Q: The target is a putative HAD-hydrolase: MDRNVGQIPCKAVLFDMDNTLFDLVHAKTMACRRVTATLGAGDPGELFSYFLRRQGEFDDPENIRDFMQDHTCYERERFVKCVSIYREEQTRNLTLYPGVEQTLASLTSSGFCLGIVTDAHTEDAYLRLGATGLSRYFDHVVTHEMTGAHKPSSLPFLLALVRLNATARETLLVGDSPRRDIAPAGILGMCTVYARYGDRFSQPKSDGGADHAIDSFPELLEILEPNGRKKRGTWQSTLGSHKATGGGGSS

The starting binder is a nanobody, numbered sequentially along its chain: EVQLVESGGGLVQAGGSLRLSCAASGFISDKDLIGWYRQAPGKQRVVVASILGESGTGYPDSVKGRFTISRDNAKNTVYLQMNSLKPEDTAVYYCAKVEETGYYADYHWGQGTQVTVSS

Backbone model:
Amino acid sequence: MDRNVGQIPCKAVLFDMDNTLFDLVHAKTMACRRVTATLGAGDPGELFSYFLRRQGEFDDPENIRDFMQDHTCYERERFVKCVSIYREEQTRNLTLYPGVEQTLASLTSSGFCLGIVTDAHTEDAYLRLGATGLSRYFDHVVTHEMTGAHKPSSLPFLLALVRLNATARETLLVGDSPRRDIAPAGILGMCTVYARYGDRFSQPKSDGGADHAIDSFPELLEILEPNGRKKRGTWQSTLGSHKATGGGGSS
Amino acid sequence: EVQLVESGGGLVQAGGSLRLSCAASGFISDKDLIGWYRQAPGKQRVVVASILGESGTGYPDSVKGRFTISRDNAKNTVYLQMNSLKPEDTAVYYCAKVEETGYYADYHWGQGTQVTVSS
Repeated sequence: MDRNVGQIPCKAVLFDMDNTLFDLVHAKTMACRRVTATLGAGDPGELFSYFLRRQGEFDDPENIRDFMQDHTCYERERFVKCVSIYREEQTRNLTLYPGVEQTLASLTSSGFCLGIVTDAHTEDAYLRLGATGLSRYFDHVVTHEMTGAHKPSSLPFLLALVRLNATARETLLVGDSPRRDIAPAGILGMCTVYARYGDRFSQPKSDGGADHAIDSFPELLEILEPNGRKKRGTWQSTLGSHKATGGGGSS
Repeated sequence: EVQLVESGGGLVQAGGSLRLSCAASGFISDKDLIGWYRQAPGKQRVVVASILGESGTGYPDSVKGRFTISRDNAKNTVYLQMNSLKPEDTAVYYCAKVEETGYYADYHWGQGTQVTVSS
């Protein structure tokens, strides 16, 4: 195929939530510090390691019960208090990556439809988006609870595309996980952006197998054309595409 | 507004099979996400299978490989085939359509069908 065919205009952007928009690992670390200080037992790193023990239990507060039992300080009323402290500190320490809100506002004002695809449970997703002030930027949120499927299953992404009324070819996916976000989105035909700044657990400097890699969230604006329009000098256009910017449009 | 009616529940011995049906009163689009959920006594309602379009399916690990969701568009019906049933599968099973409106997820539920797996 000739490199001179046009591009289908991007109209939608899908985001992973945790460690793409805000630093959940940092928030959990701070919460663990507060809990161990309250208990006077163990250290924060030890408690954090309990959340890493089993797949799918990263957010399970029962990890605190197990920790308390292993330190012979478990008591039901203390446990309930520690879970409350943990949740409050985690929420308080959710810190947006630099430029996230301003970038999302710019994408919204440019006419992009924005969505979330997350393995978080619905309650946690709404809580975190609410606590960080991001709820108003997203048209749809797809959570683990809705589909029963975790990434890298394609089902959460397919549901998000349906809800945004967009095809994969019209959609860009931003995420911090090569395995959970980049690979499935790429297989579906989305344009992929690796949020390298959010991937604390993979190889540094990698492109994550993505079409693009960014080291800060605002770099996303350099990748996207406003309102999905495309500009080509003498090189036009994707065959069969519609849009004001397609073969017939100007801008 | 589409109404959903579950059927096919009953008593079955461990290791057995059941097929649940979710009949819709109207058209089910290929864009509709339909799921099977279950609620054991004293527990939350949890998803056990979901389907989007002809082949987009999802299952939690607890039932993967044992349960299969499918749809018959001519009958406006979604099925749940449950094999190798265990006593812990005992629950009321609900069919639900995930609503396509708004930011917050909402569900349109059926009335449920009881499945009891004896040991």

A: All structures and outcomes here are a model's predictions, plausible but not verified by measurement.

Q: Binder L33 rests against target M146 and L159, while binder S50 hydrogen-bonds to the target's T147 backbone. Is L33→F with S50→L beneficial, detrimental or neutral?

A: Highly detrimental, as predicted, so the start remains the working design. No reliable binding arrangement emerges. Either larger side chain may crowd the interface.

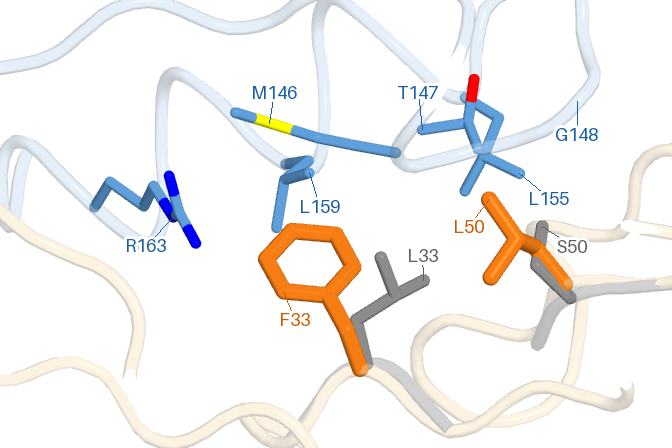
L33→F and S50→L overlaid on the earlier pose, with old side chains gray, new ones orange, and target residues including M146, T147 and L159 blue. In every panel, a dashed line is a polar contact in that particular model; the text follows the consensus of the predictions, so the two can differ.

Q: Binder K31 touches target V162, and binder A105 meets target M146 and makes a backbone hydrogen bond to Y126. Would K31→R with A105→P help or hurt?

A: Help, the model predicts, and both enter the working design. Arginine adds a hydrogen bond to V162's backbone, while proline lies against target T122, Y126 and M146. Either gain could outweigh alanine's lost bond.

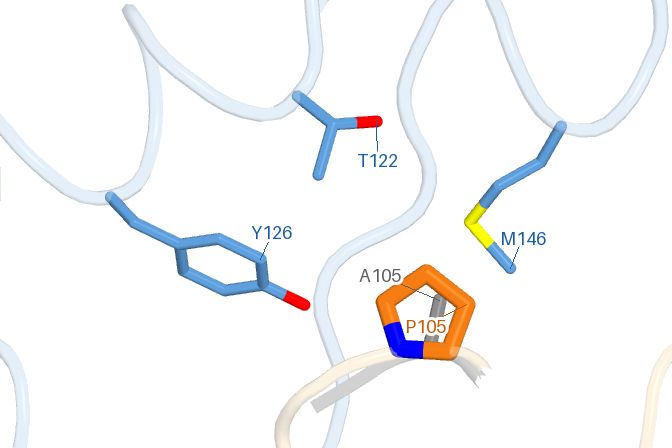
A105→P beside target T122, Y126 and M146.

Q: Binder R31 now bonds to target V162, and binder Y104 leans on target Y126. Where does R31→N with Y104→W stand against the working design?

A: Behind it in predicted binding. Asparagine touches V162 without the hydrogen bond. Tryptophan reaches target T122, E123 and Y126, but binder P105 loses Y126, so the bigger ring may displace a useful contact.

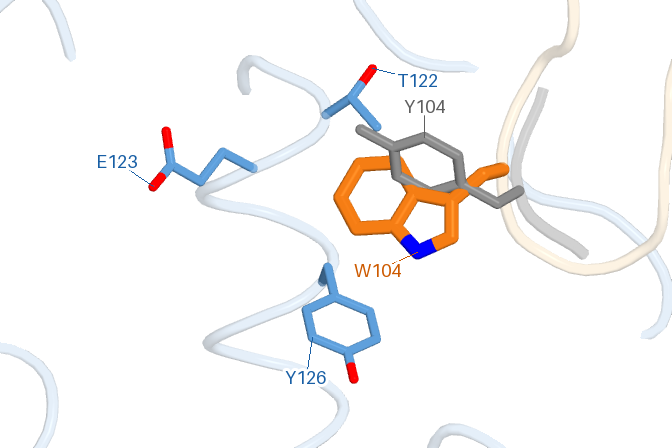
Y104→W beside target T122, E123 and Y126.

Q: Binder S50 bonds to target T147, whereas binder S55 has no lasting contact. Does S50→N with S55→A weaken binding?

A: Yes, predicted binding drops sharply. Asparagine keeps the T147 bond, alanine makes no steady contact, and binder P105 loses target Y126. These changes don't readily explain so large a drop.

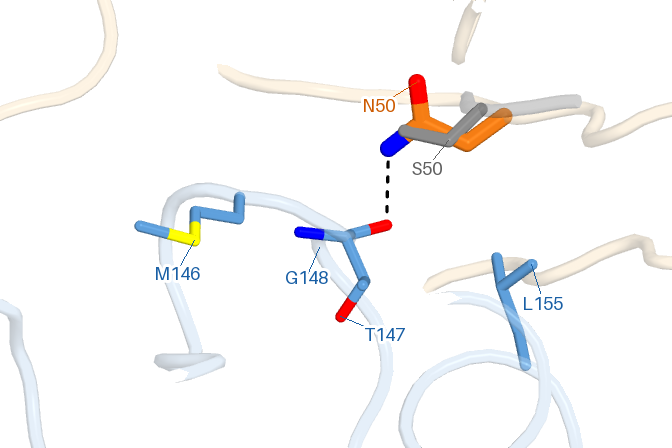
S50→N beside target M146, T147 and G148.

Q: Binder L33 sits against target M146 and L159, and binder Y59 grazes target G148 and A149. Does the mutant with L33→F and Y59→K lose affinity?

A: Yes, a large loss is predicted, with no dependable placement on the target. Both mutants containing F33 fare badly, suggesting the ring is too bulky, though neither isolates it.

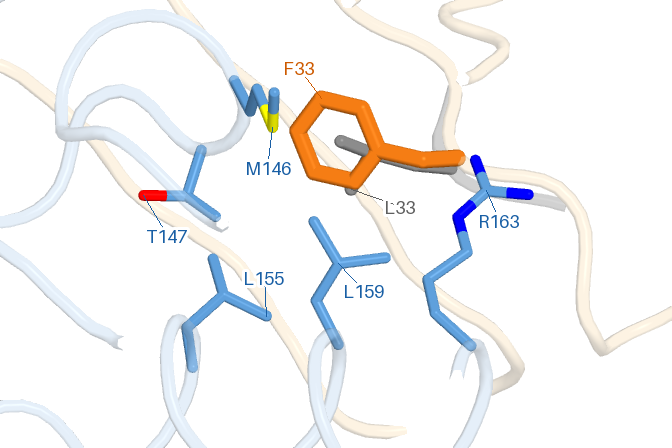
L33→F beside target M146, L155 and L159.

Q: Binder G56 brushes target L155 and L158, and binder Y104 contacts target Y126. What's the call on G56→N with Y104→G: keep, cut or indifferent?

A: Keep; modelled binding improves, and both join the working design. Asparagine settles against L158, while glycine only skims Y126. Binder Y103 loses its Y126 contacts, and binder E100 trades packing against target R163 for a bond to target V141's backbone. The gain may come from the added packing or a rearranged CDR3 loop.

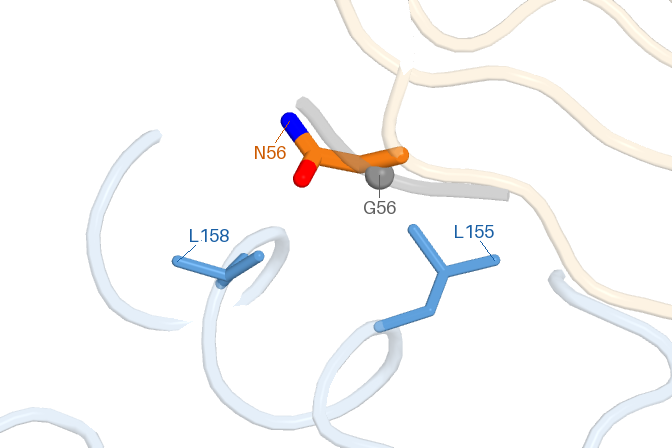
G56→N beside target L155 and L158.

Q: Binder L33 spans target M146 and L159, and binder G102 lightly touches target Y126. Which label fits L33→P with G102→R: beneficial, detrimental or neutral?

A: Detrimental, by prediction. Proline keeps only L159, and arginine finds no steady partner. Binder S50's hydrogen bond shifts from target T147 to M146, and binder E100 loses its bond to target V141. Binder D32 gains a salt bridge to target R163, and binder Y37 a bond to target E145, apparently too little compensation.

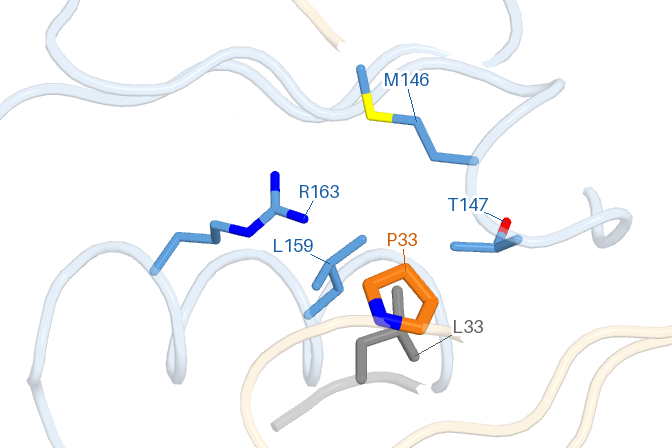
L33→P beside target M146, L159 and R163.

Q: Binder S55 lacks a steady partner, and binder G102 just reaches target Y126. Would S55→T with G102→P help or hurt?

A: Neither, really: predicted binding is about the same, and the working design stays. Threonine remains unengaged and proline only grazes Y126, so both positions seem peripheral.

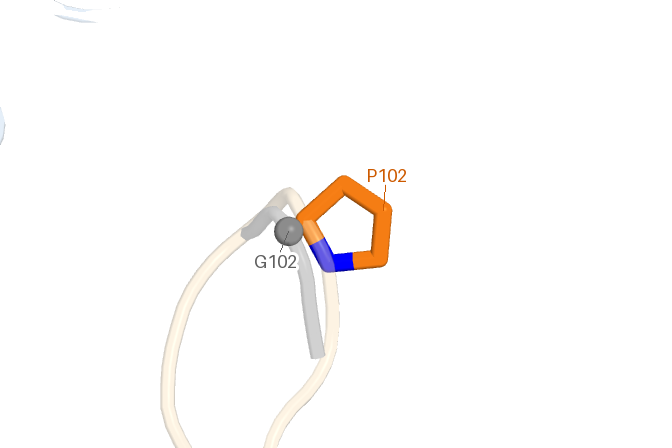
G102→P, with no target residue close enough to draw.

Q: Binder R31 bonds to target V162, and binder N56 rests on target L158. Where does R31→K with N56→I stand relative to the working design?

A: Behind it, in the model. Isoleucine touches both target L155 and L158, but lysine contacts V162 without the backbone bond. As with asparagine at 31, that missing bond is a plausible cause.

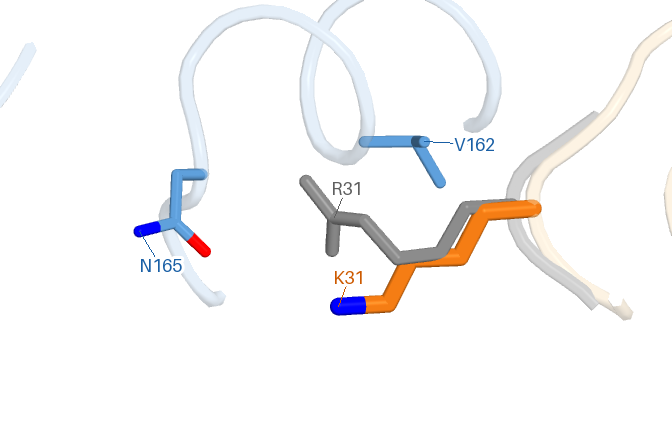
R31→K beside target V162 and N165.

Q: Binder R31 and S50 bond to the target backbone at V162 and T147, respectively. Does R31→Y with S50→N weaken binding?

A: Yes, it is predicted to weaken greatly, and no trustworthy complex forms. Tyrosine may forfeit arginine's bond, and N50 again accompanies a steep decline, but their effects can't be separated.

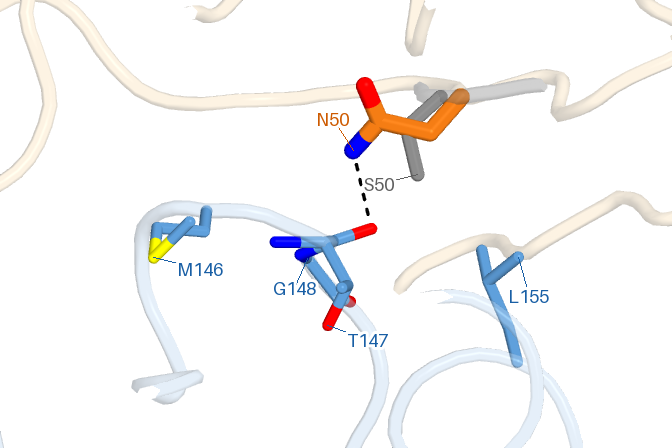
S50→N beside target T147, G148 and L155.

Q: Binder S50 holds target T147, and binder P105 nestles against target T122 and M146. Does S50→V with P105→H cost affinity?

A: Yes, expected affinity falls steeply, leaving the new contacts uncertain. Valine lacks serine's hydroxyl, and histidine replaces a compact, rigid residue with a larger polar one. Either could spoil the fit.

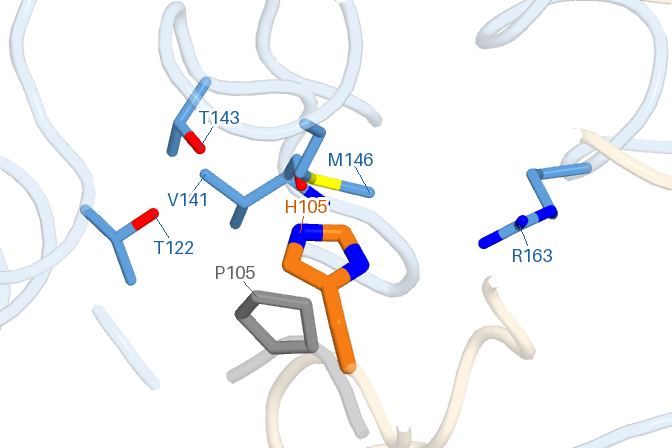
P105→H overlaid on the earlier pose, beside target T122, V141 and M146.

Q: With binder S50 bonded to target T147 and binder G102 skimming target Y126, is S50→R plus G102→A a keep, a cut or indifferent?

A: Cut; computed binding is far worse, with no settled pose. Since position 102 tolerates proline, the likelier culprit is the long arginine in serine's small space.

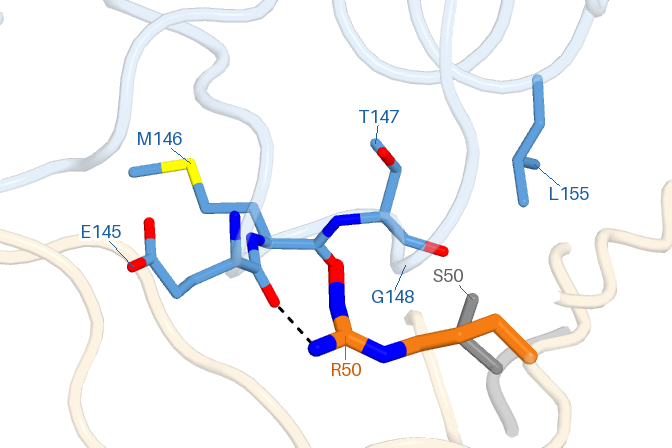
S50→R beside target E145, M146 and T147.

Q: Binder G58 brushes target T147, A149 and L155, and binder V98's backbone bonds to target R163. Is G58→T with V98→D beneficial, detrimental or neutral?

A: Strongly detrimental in the prediction, which can't place the binder reliably. Threonine may not fit where glycine does, or aspartate may bury a charge in a nonpolar spot.

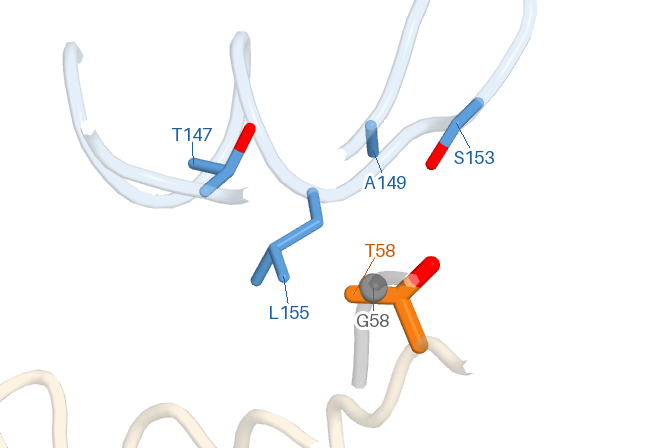
G58→T beside target T147, A149 and L155.

Q: Binder E100 hydrogen-bonds to target H140 and V141 and forms a salt bridge with R163. Binder P105 contacts target T122 and M146. Would E100→V with P105→T help or hurt?

A: Hurt badly, the model suggests. Valine merely rests against R163, and threonine hardly reaches M146. Losing polar bonds and proline's packing together probably loosens CDR3.

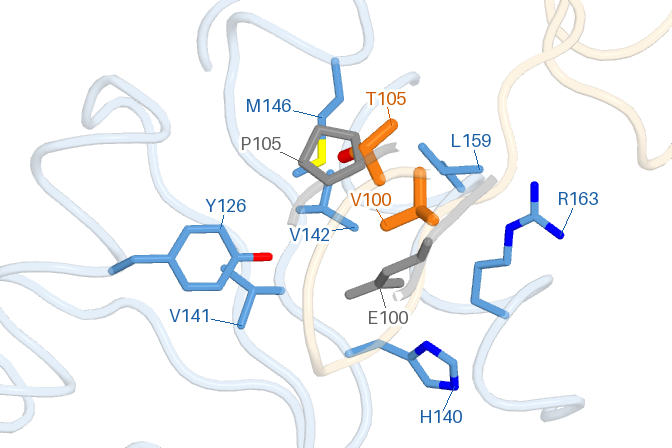
E100→V and P105→T beside target H140, V141, M146 and R163.

Q: Binder I34 has no stable target contact, while binder E100 engages target H140, V141 and R163. Where does I34→M with E100→T stand against the working design?

A: Ahead in predicted binding, so both are kept. Methionine makes no steady contact. Threonine bonds to H140 through backbone and side chain, and fits against target H140 and M146. Binder E99 now forms a salt bridge with R163, while binder Y37 and T101 gain hydrogen bonds to target M146 and Y126, respectively. Threonine's hydroxyl may supply what valine lacks, though M34 could contribute indirectly.

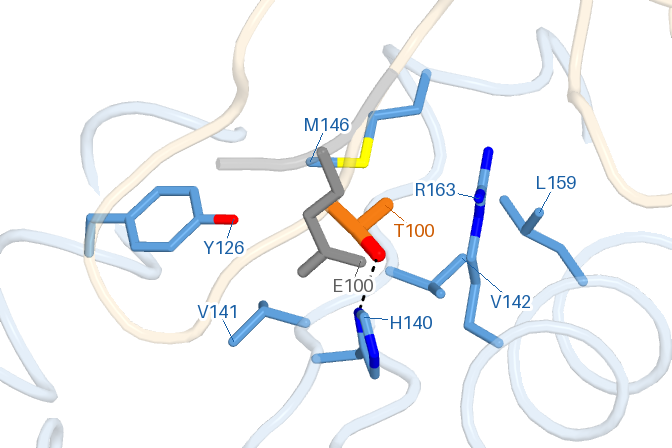
E100→T beside target H140, M146 and R163.

Q: Which design is best overall?

A: The one carrying K31→R, I34→M, G56→N, E100→T, Y104→G and A105→P, predicted to bind far better than the start: EVQLVESGGGLVQAGGSLRLSCAASGFISDRDLMGWYRQAPGKQRVVVASILGESNTGYPDSVKGRFTISRDNAKNTVYLQMNSLKPEDTAVYYCAKVETTGYGPDYHWGQGTQVTVSS

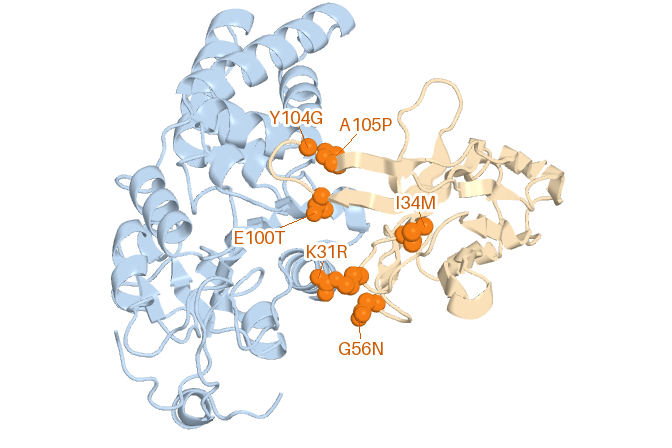
The final complex, with the target pale blue, the binder pale orange, and side chains that differ from the start as orange spheres.

Q: What does this target want from a binder?

A: The predictions favor moderately sized nonpolar side chains against the target's M146, L155, L158 and L159, supplied by binder L33, L52, V98 and P105, with N56 also touching L158. Around that patch, they favor hydrogen bonds: binder arginine 31 to target V162's backbone, a small serine at 50 to target T147's backbone, and threonine 100 to target H140. Acidic binder D32 and E99 pair with target R163, while binder position 104 needs no aromatic ring.

Because the mutations come in pairs, individual preferences remain inferences. Still, the predictions argue against anything larger than serine at binder position 50, phenylalanine or proline at 33, replacing R31 or P105, and combining threonine at 58 with aspartate at 98.